# Tuning an antibody Fv against an RsmB/NOP-type methyltransferase domain

The starting design is an antibody Fv that sits across a highly charged patch of helix, strand and loop on its target, a SAM-dependent MTase RsmB/NOP-type domain-containing protein from unclassified Desulfobacteraceae. Every structure and binding outcome here is predicted, not measured.

Target: MTGPRKAKLVELQKRTILRGYDLLKVKGTMVYATCTYHPLENEAVVDYLLKNREAELLPIETGPAGEPGLTQWQKEHYDRSLQKTVRFYPHRLDSVGFFMARIGKPG

Starting Fv: VH: EVQLVESGGGLVQPGGSLRLSCAASGFTFSIYDMVWVRQAPGKGLEWVAFISYNGRFKYYADTMKGRFTISRDNSKNTLYLQMNSLRAEDTAVYYCTRESLSRRTLAVWGQGTLVTVSS VL: DIQMTQSPSSLSASVGDRVTITCSASSSSSYIYWYQQKPGKSPKPWIYRATKLESGVPSRFSGSGSGTDFTLTISSLQPEDFATYYCQHEYIDTDTFGQGTKVEIK

In silico complex, binder last:
Amino acid sequence: MTGPRKAKLVELQKRTILRGYDLLKVKGTMVYATCTYHPLENEAVVDYLLKNREAELLPIETGPAGEPGLTQWQKEHYDRSLQKTVRFYPHRLDSVGFFMARIGKPG
Amino acid sequence: EVQLVESGGGLVQPGGSLRLSCAASGFTFSIYDMVWVRQAPGKGLEWVAFISYNGRFKYYADTMKGRFTISRDNSKNTLYLQMNSLRAEDTAVYYCTRESLSRRTLAVWGQGTLVTVSS
Amino acid sequence: DIQMTQSPSSLSASVGDRVTITCSASSSSSYIYWYQQKPGKSPKPWIYRATKLESGVPSRFSGSGSGTDFTLTISSLQPEDFATYYCQHEYIDTDTFGQGTKVEIK
Repeated sequence: MTGPRKAKLVELQKRTILRGYDLLKVKGTMVYATCTYHPLENEAVVDYLLKNREAELLPIETGPAGEPGLTQWQKEHYDRSLQKTVRFYPHRLDSVGFFMARIGKPG
Repeated sequence: EVQLVESGGGLVQPGGSLRLSCAASGFTFSIYDMVWVRQAPGKGLEWVAFISYNGRFKYYADTMKGRFTISRDNSKNTLYLQMNSLRAEDTAVYYCTRESLSRRTLAVWGQGTLVTVSS
Repeated sequence: DIQMTQSPSSLSASVGDRVTITCSASSSSSYIYWYQQKPGKSPKPWIYRATKLESGVPSRFSGSGSGTDFTLTISSLQPEDFATYYCQHEYIDTDTFGQGTKVEIK
């Protein structure tokens, strides 16, 4: 995906995660997940939510295959709480990576 | 009620060691990142060290690297700070703090424990 | 680590005065947090991400700034506002405090 197309996709993802969060009930939870592992579509989008809403990141129970989300990519720095997100590669030979963030709305 | 209670402070000679403890109660300790902050008498706040909720990630202010070690035992709801090679400038009240789940705000503070480094 | 400089180190003011405290950082890549501390007490969170008031903080308080320069303003100082205010810079892996600004009664 080229630079301008990626930027438009990321802007849509940012708007979508905000809308999803705004529809949550107080003390509700949601998952933001993609079937890709590019940081701009994942950690950057969750970081944007954290900066624009009172959202909380909740730990995700994973087996040994789960890796913590990135807090830095290239020159970009993301909120340290993104270590609570997970990158999961259950079938490295057969699949693309994926990303999950468990997001709570505080009461 | 949410509480953080520090202990283990006291008088120690330069070059000595101390281990501080912080007992947590009233909340699910194992999901919160934790921070030590210190305040020398009559001086300002100084961020010391961070540990992630599961203990995998630890960060230190430059002046503490190599001398201080942060750790936690989630089964005992306890945060620790091992301080080695202590110097006079380490004299301070040491606060245990709990980071917010959504940002780096230090939302909950203990009462502090005094460490005095003096010959 | 980031260097944080607050100005002034102390000030004296009367009830009703407008008070402004500044905080300057050596790097522009983070958010600023403010804490209020009264003598003998642990600090309290006050302002987060430069401009947003913590729950229970009176509306006479405001935060502003971006990049390297930030301010905390009290529009009409009240007796309960006499305290020391600390800024804290959110940086990559560490969070540095300013040296504090003491607000005293005149």

Binder residues are marked HC (heavy chain) or LC (light chain), and unmarked residues belong to the target. Numbering runs sequentially along each chain and follows no antibody scheme.

Target R80 lies against HC F50, HC Y59 and HC R104 and forms salt bridges with HC E99 and LC D95. HC Y53 and HC F57 cover P59, P68, Q83 and K84. CDR-H3 meets E54 and E56, while the light chain reaches L50, E54 and H77. Each step mutates the best design so far, called the reference.

## 1. HC S102A/LC Y91G

HC S102 in CDR-H3 rests against E56, while LC Y91 in CDR-L3 has no stable contact with the target. With both mutations in place, predicted binding rises, and this variant becomes the reference. The alanine still meets E56 and the glycine adds no contact, so the contacts don't explain the gain.

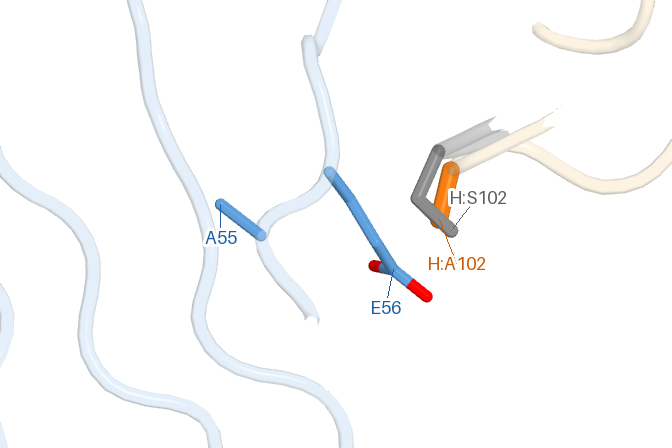
HC S102A beside A55 and E56, with the old side chain gray, the new one orange and target residues blue. These views use one predicted model apiece and draw its polar contacts as dashes; the discussion ignores those that don't recur across predictions.

## 2. HC S52T

HC S52 in CDR-H2 only grazes Q83. Given threonine here, the variant is expected to fall far short of the reference. No reliable bound pose emerges. The extra methyl group may crowd the loop that presents HC Y53 and HC F57.

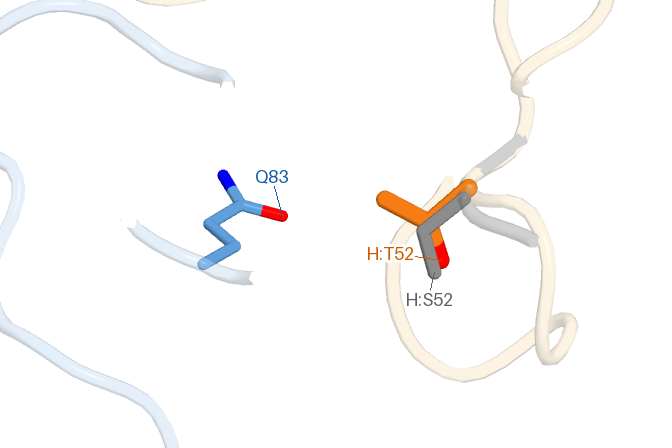
HC S52T near target Q83.

## 3. HC R56T/LC R49Y

HC R56 in CDR-H2 pairs with E67 and leans on P68. LC R49 in CDR-L2 hydrogen-bonds to the L50 backbone. Modelled binding deteriorates versus the reference. The threonine loses touch with the target, and the tyrosine lies against K51 without the backbone bond. Those losses probably outweigh the contacts gained by HC I31 with K84 and by LC Y31 with K51.

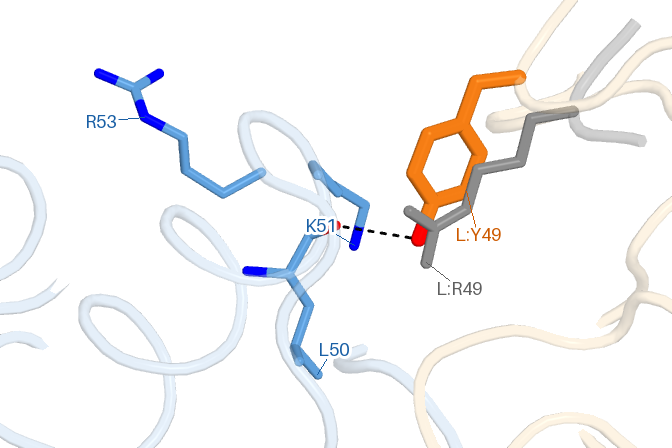
LC R49Y with target L50, K51 and R53.

## 4. HC F57G/HC A102R

HC F57 in CDR-H2 covers P68 and Q83, and HC A102 touches E56. The binder with these mutations is predicted to underperform the reference badly. It cannot be placed with confidence. Glycine removes an aromatic surface and arginine adds bulk at a small position, so either could be responsible.

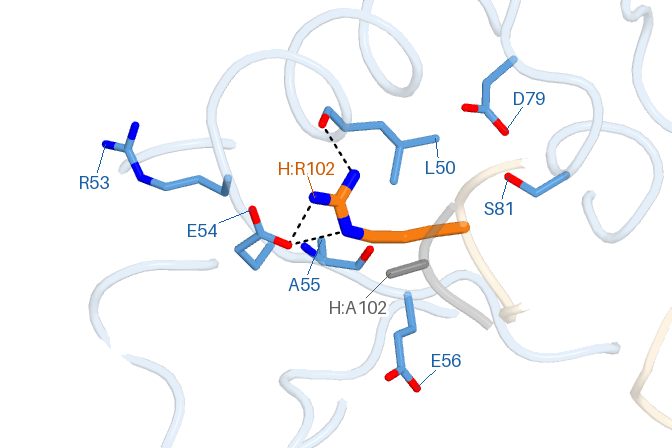
HC A102R with target residues including E54, E56 and D79.

## 5. HC R56Y/LC I92P

HC R56 holds E67 and P68, while LC I92 in CDR-L3 rests on H77. With this pair in place, computed binding falls. Proline keeps the H77 contact, but tyrosine finds no lasting partner. The lost salt bridge is a likely cause, though proline could also strain its loop.

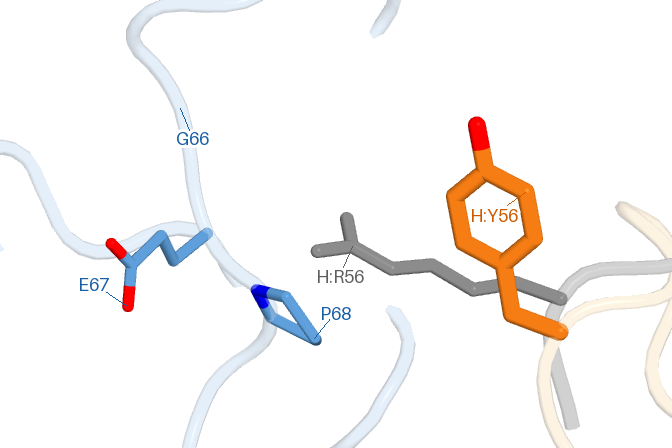
HC R56Y beside target G66, E67 and P68.

## 6. HC F57W

This mutation enlarges the ring lying on P68 and Q83. The variant is expected to bind far less well than the reference. Tryptophan touches the same two residues, so the contacts offer no explanation. Perhaps the larger indole fits the space poorly.

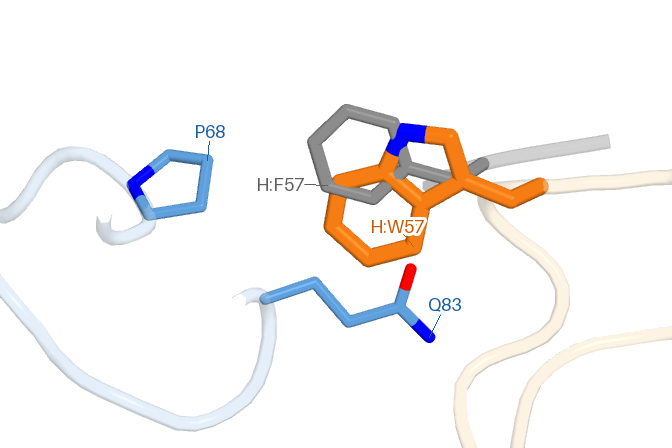
HC F57W against target P68 and Q83.

## 7. HC R104W

HC R104 in CDR-H3 lies against R80 despite their shared positive charge. With tryptophan there, predicted binding deteriorates sharply, and no dependable pose is found. Arginines can stack when nearby acids offset their charge, so the original pairing may be more favorable than it looks.

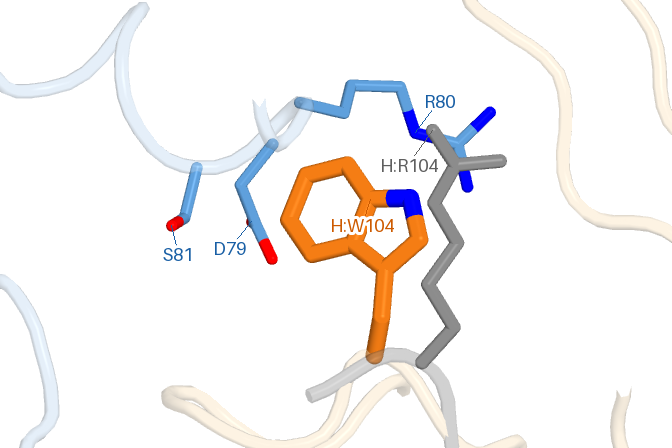
HC R104W near target D79, R80 and S81.

## 8. LC Y31R

LC Y31 in CDR-L1 just brushes K51. The binder with arginine here underperforms the reference in the prediction. Both the new arginine and HC R104 form salt bridges with D79, so added ion pairs are no guarantee of improvement. Losing the ring or placing positive charge near K51 may cost more than they return.

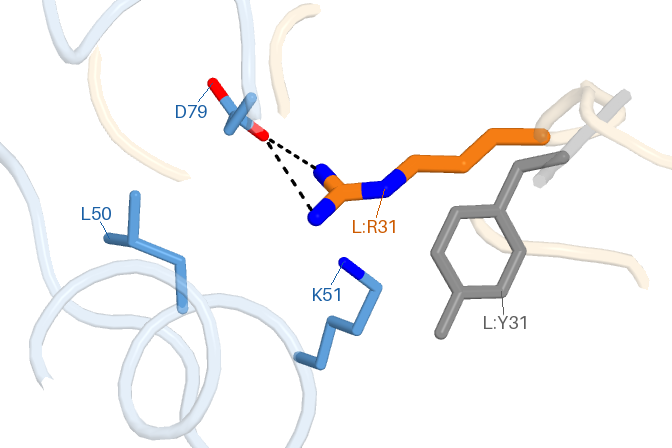
LC Y31R with target L50, K51 and D79.

## 9. HC Y53W

HC Y53 in CDR-H2 sits on P59 and K84. With tryptophan in place, predicted binding rises, and the mutation is carried forward.

The indole keeps both contacts, extends to E61 and hydrogen-bonds to Q83. Elsewhere, HC D33 gains a hydrogen bond to Q83 and a salt bridge with K84, and HC L101 forms a backbone-to-backbone bond with L57. The larger ring seems to seat the heavy chain more snugly.

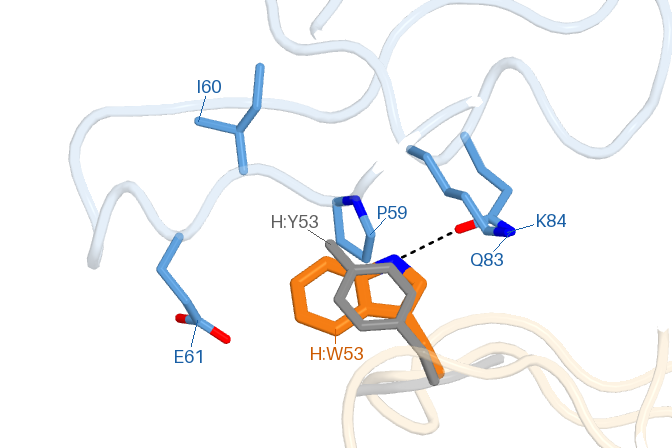
HC Y53W among target P59, I60, E61, Q83 and K84.

## 10. LC S30D/LC Y31F

In CDR-L1, LC S30 has no consistent partner, while LC Y31 now rests against K51. Given both mutations, the variant is expected to surpass the reference, and it takes over that role.

The aspartate forms a salt bridge with K51 while the phenylalanine keeps the packing, a plausible match for lysine's charged tip and hydrocarbon stem. HC R103 also gains a salt bridge with D79, LC R49 settles against E54, and HC A102 leaves E56. Neither mutation is tested alone, so the credit belongs to the pair.

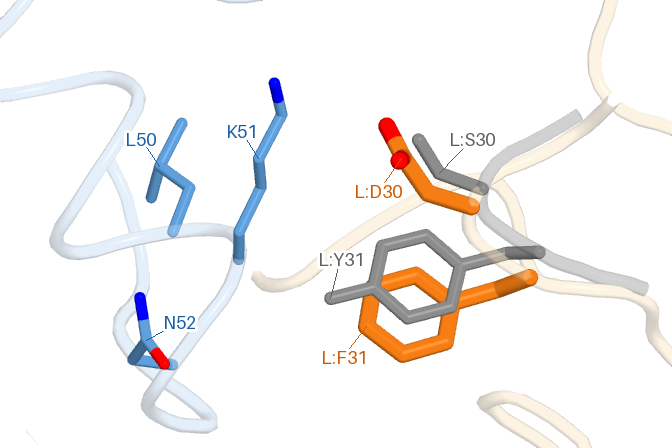
LC S30D/LC Y31F beside target L50, K51 and N52.

## 11. HC D33I

HC D33 in CDR-H1 hydrogen-bonds to Q83 and pairs with K84. On switching to isoleucine, modelled binding deteriorates severely. There is no trustworthy pose to inspect, but a hydrocarbon side chain can make neither interaction and probably leaves those polar groups unsatisfied.

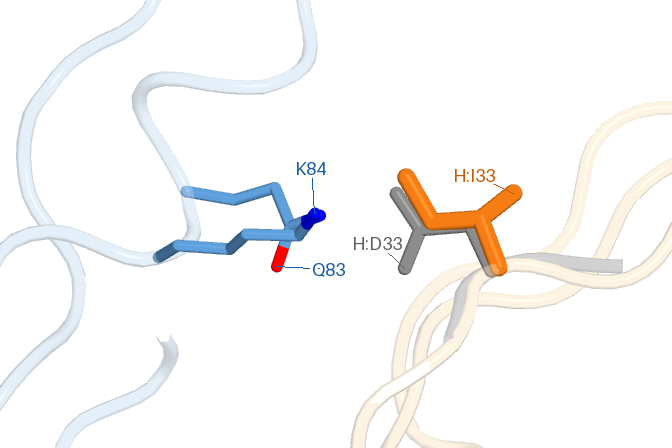
HC D33I laid onto the earlier design's pose, near target Q83 and K84.

## 12. HC L101V

HC L101 in CDR-H3 lies against E56 and bonds to the L57 backbone. The valine variant is predicted to underperform the reference by a wide margin, and its placement is uncertain. A shorter side chain that branches next to the backbone may spoil both the packing and the hydrogen-bond geometry.

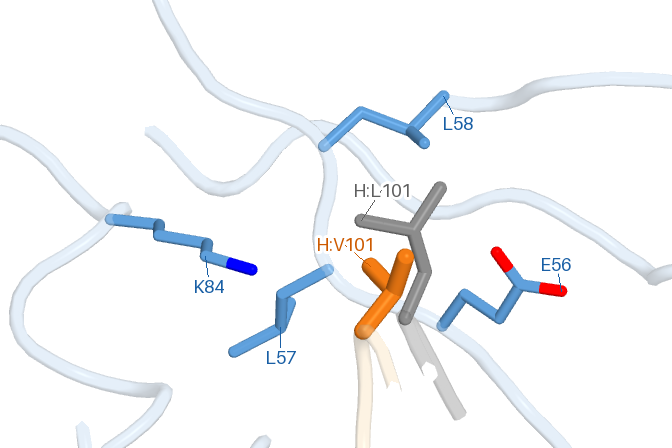
HC L101V with target E56, L57, L58 and K84.

## 13. HC I31E/HC R56H

HC I31 in CDR-H1 touches P59, and HC R56 engages E67 and P68. With both replaced, computed binding falls steeply, leaving no convincing pose. Glutamate puts charge near a nonpolar proline, while histidine is shorter than arginine and mostly neutral. Either change could hurt.

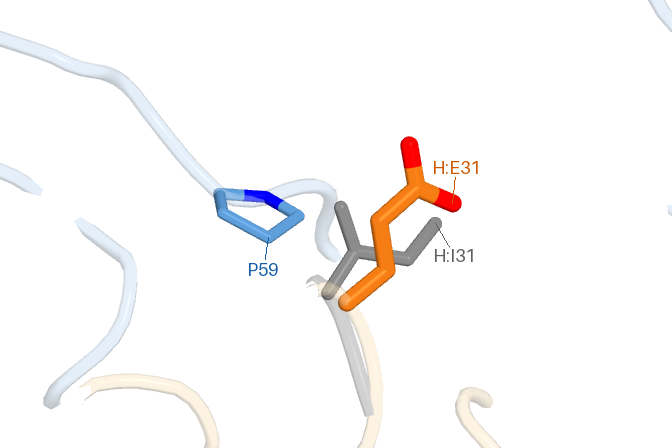
HC I31E next to target P59.

## 14. HC R56K/LC R49K

HC R56 pairs with E67 beside P68. LC R49 now bonds to the backbones of L50, K51 and R53 and touches E54. Given two lysines, the variant is expected to fall well below the reference.

HC K56 has no stable contact, and LC K49 keeps only the L50 bond. HC R103 also loses its D79 salt bridge, although HC A102 regains E56. Since charge is preserved, arginine's reach and multiple hydrogen-bond donors probably matter at one or both sites.

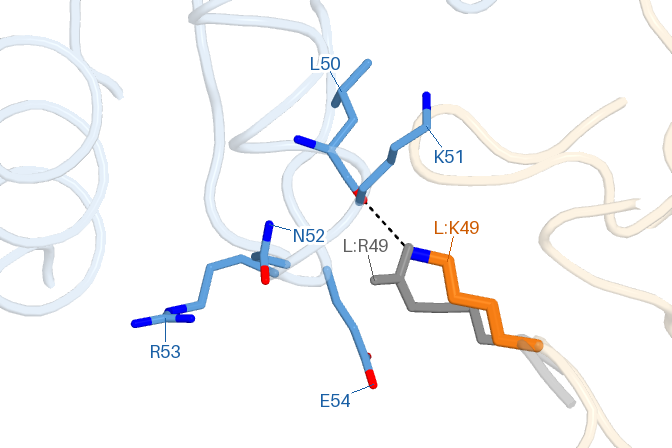
LC R49K along target residues L50 to E54.

## 15. HC D33Y

Tyrosine replaces the aspartate that engages Q83 and K84. Predicted binding deteriorates greatly versus the reference.

The ring touches R80, S81 and K84 and hydrogen-bonds to Q83 and the R80 backbone. However, the K84 salt bridge is gone, HC W53 loses its E61 contact and Q83 hydrogen bond, and HC L101 loses its bond to L57. New contacts from neighbors apparently fail to compensate. Together with step 11, this suggests the site favors a small acid.

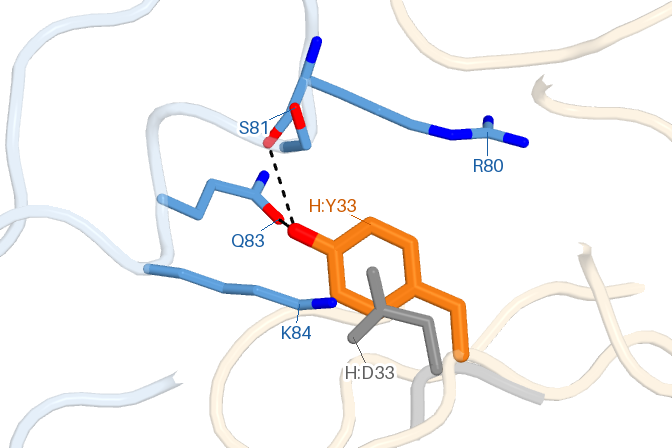
HC D33Y among target R80, S81, Q83 and K84.

## 16. HC R104Y/LC F31Y

In the reference, HC R104 forms a salt bridge with D79 while lying against R80, and LC F31 rests on K51. The binder with both tyrosines is predicted to underperform it heavily, and no reliable pose results. HC R104Y is the likelier cause, since tryptophan there also fares badly and earlier references accommodate LC Y31.

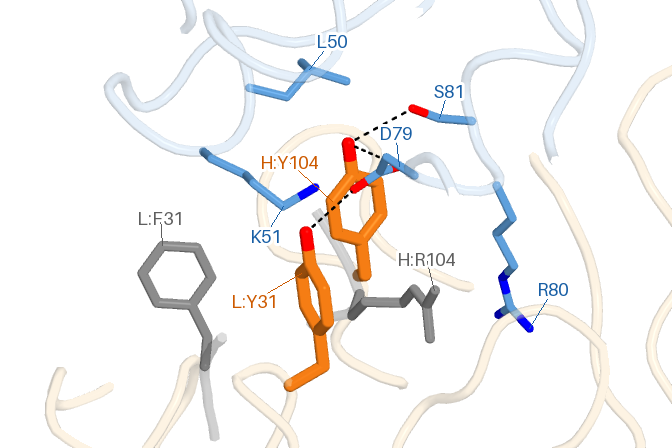
HC R104Y/LC F31Y with target L50, K51, D79, R80 and S81.

## The final design and what the target favors

The best design comes from step 10 and carries HC Y53W/HC S102A/LC S30D/LC Y31F/LC Y91G. It is predicted to bind far better than the start, with a confidently modelled interface.

Final Fv: VH: EVQLVESGGGLVQPGGSLRLSCAASGFTFSIYDMVWVRQAPGKGLEWVAFISWNGRFKYYADTMKGRFTISRDNSKNTLYLQMNSLRAEDTAVYYCTRESLARRTLAVWGQGTLVTVSS VL: DIQMTQSPSSLSASVGDRVTITCSASSSSDFIYWYQQKPGKSPKPWIYRATKLESGVPSRFSGSGSGTDFTLTISSLQPEDFATYYCQHEGIDTDTFGQGTKVEIK

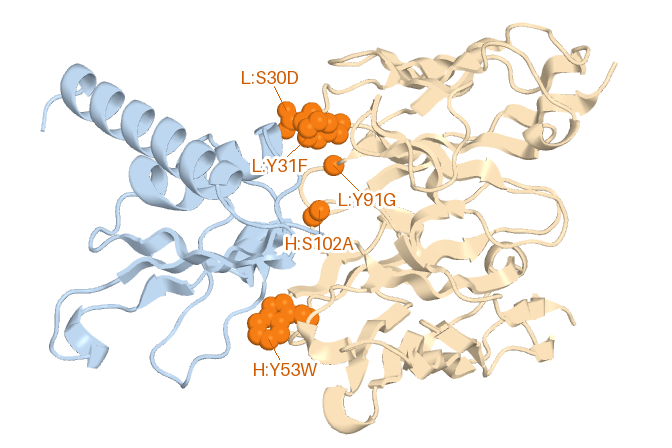
The whole final complex, with the target pale blue, the binder pale orange and side chains that differ from the start as orange spheres.

The predictions favor acids facing the target's basic residues, with aromatic packing alongside. HC D33 and HC W53 serve K84, and LC D30 and LC F31 serve K51. HC E99, LC D95 and HC F50 do the same for R80, though no step tests them.

They also favor arginine at HC 104 beside D79 and R80, at HC 56 facing E67, and at LC 49 along the backbone around K51. The evidence for the last two comes only from paired mutations. For packing, the preferred shapes are tryptophan at HC 53, phenylalanine at HC 57 and leucine at HC 101.

The models argue against branching next to the backbone at HC 52 or HC 101, uncharged bulk at HC 33, aromatics at HC 104 and arginine at LC 31. Even conservative swaps can be costly on this surface, and extra contacts may not repay the loss of a well-placed salt bridge or backbone bond.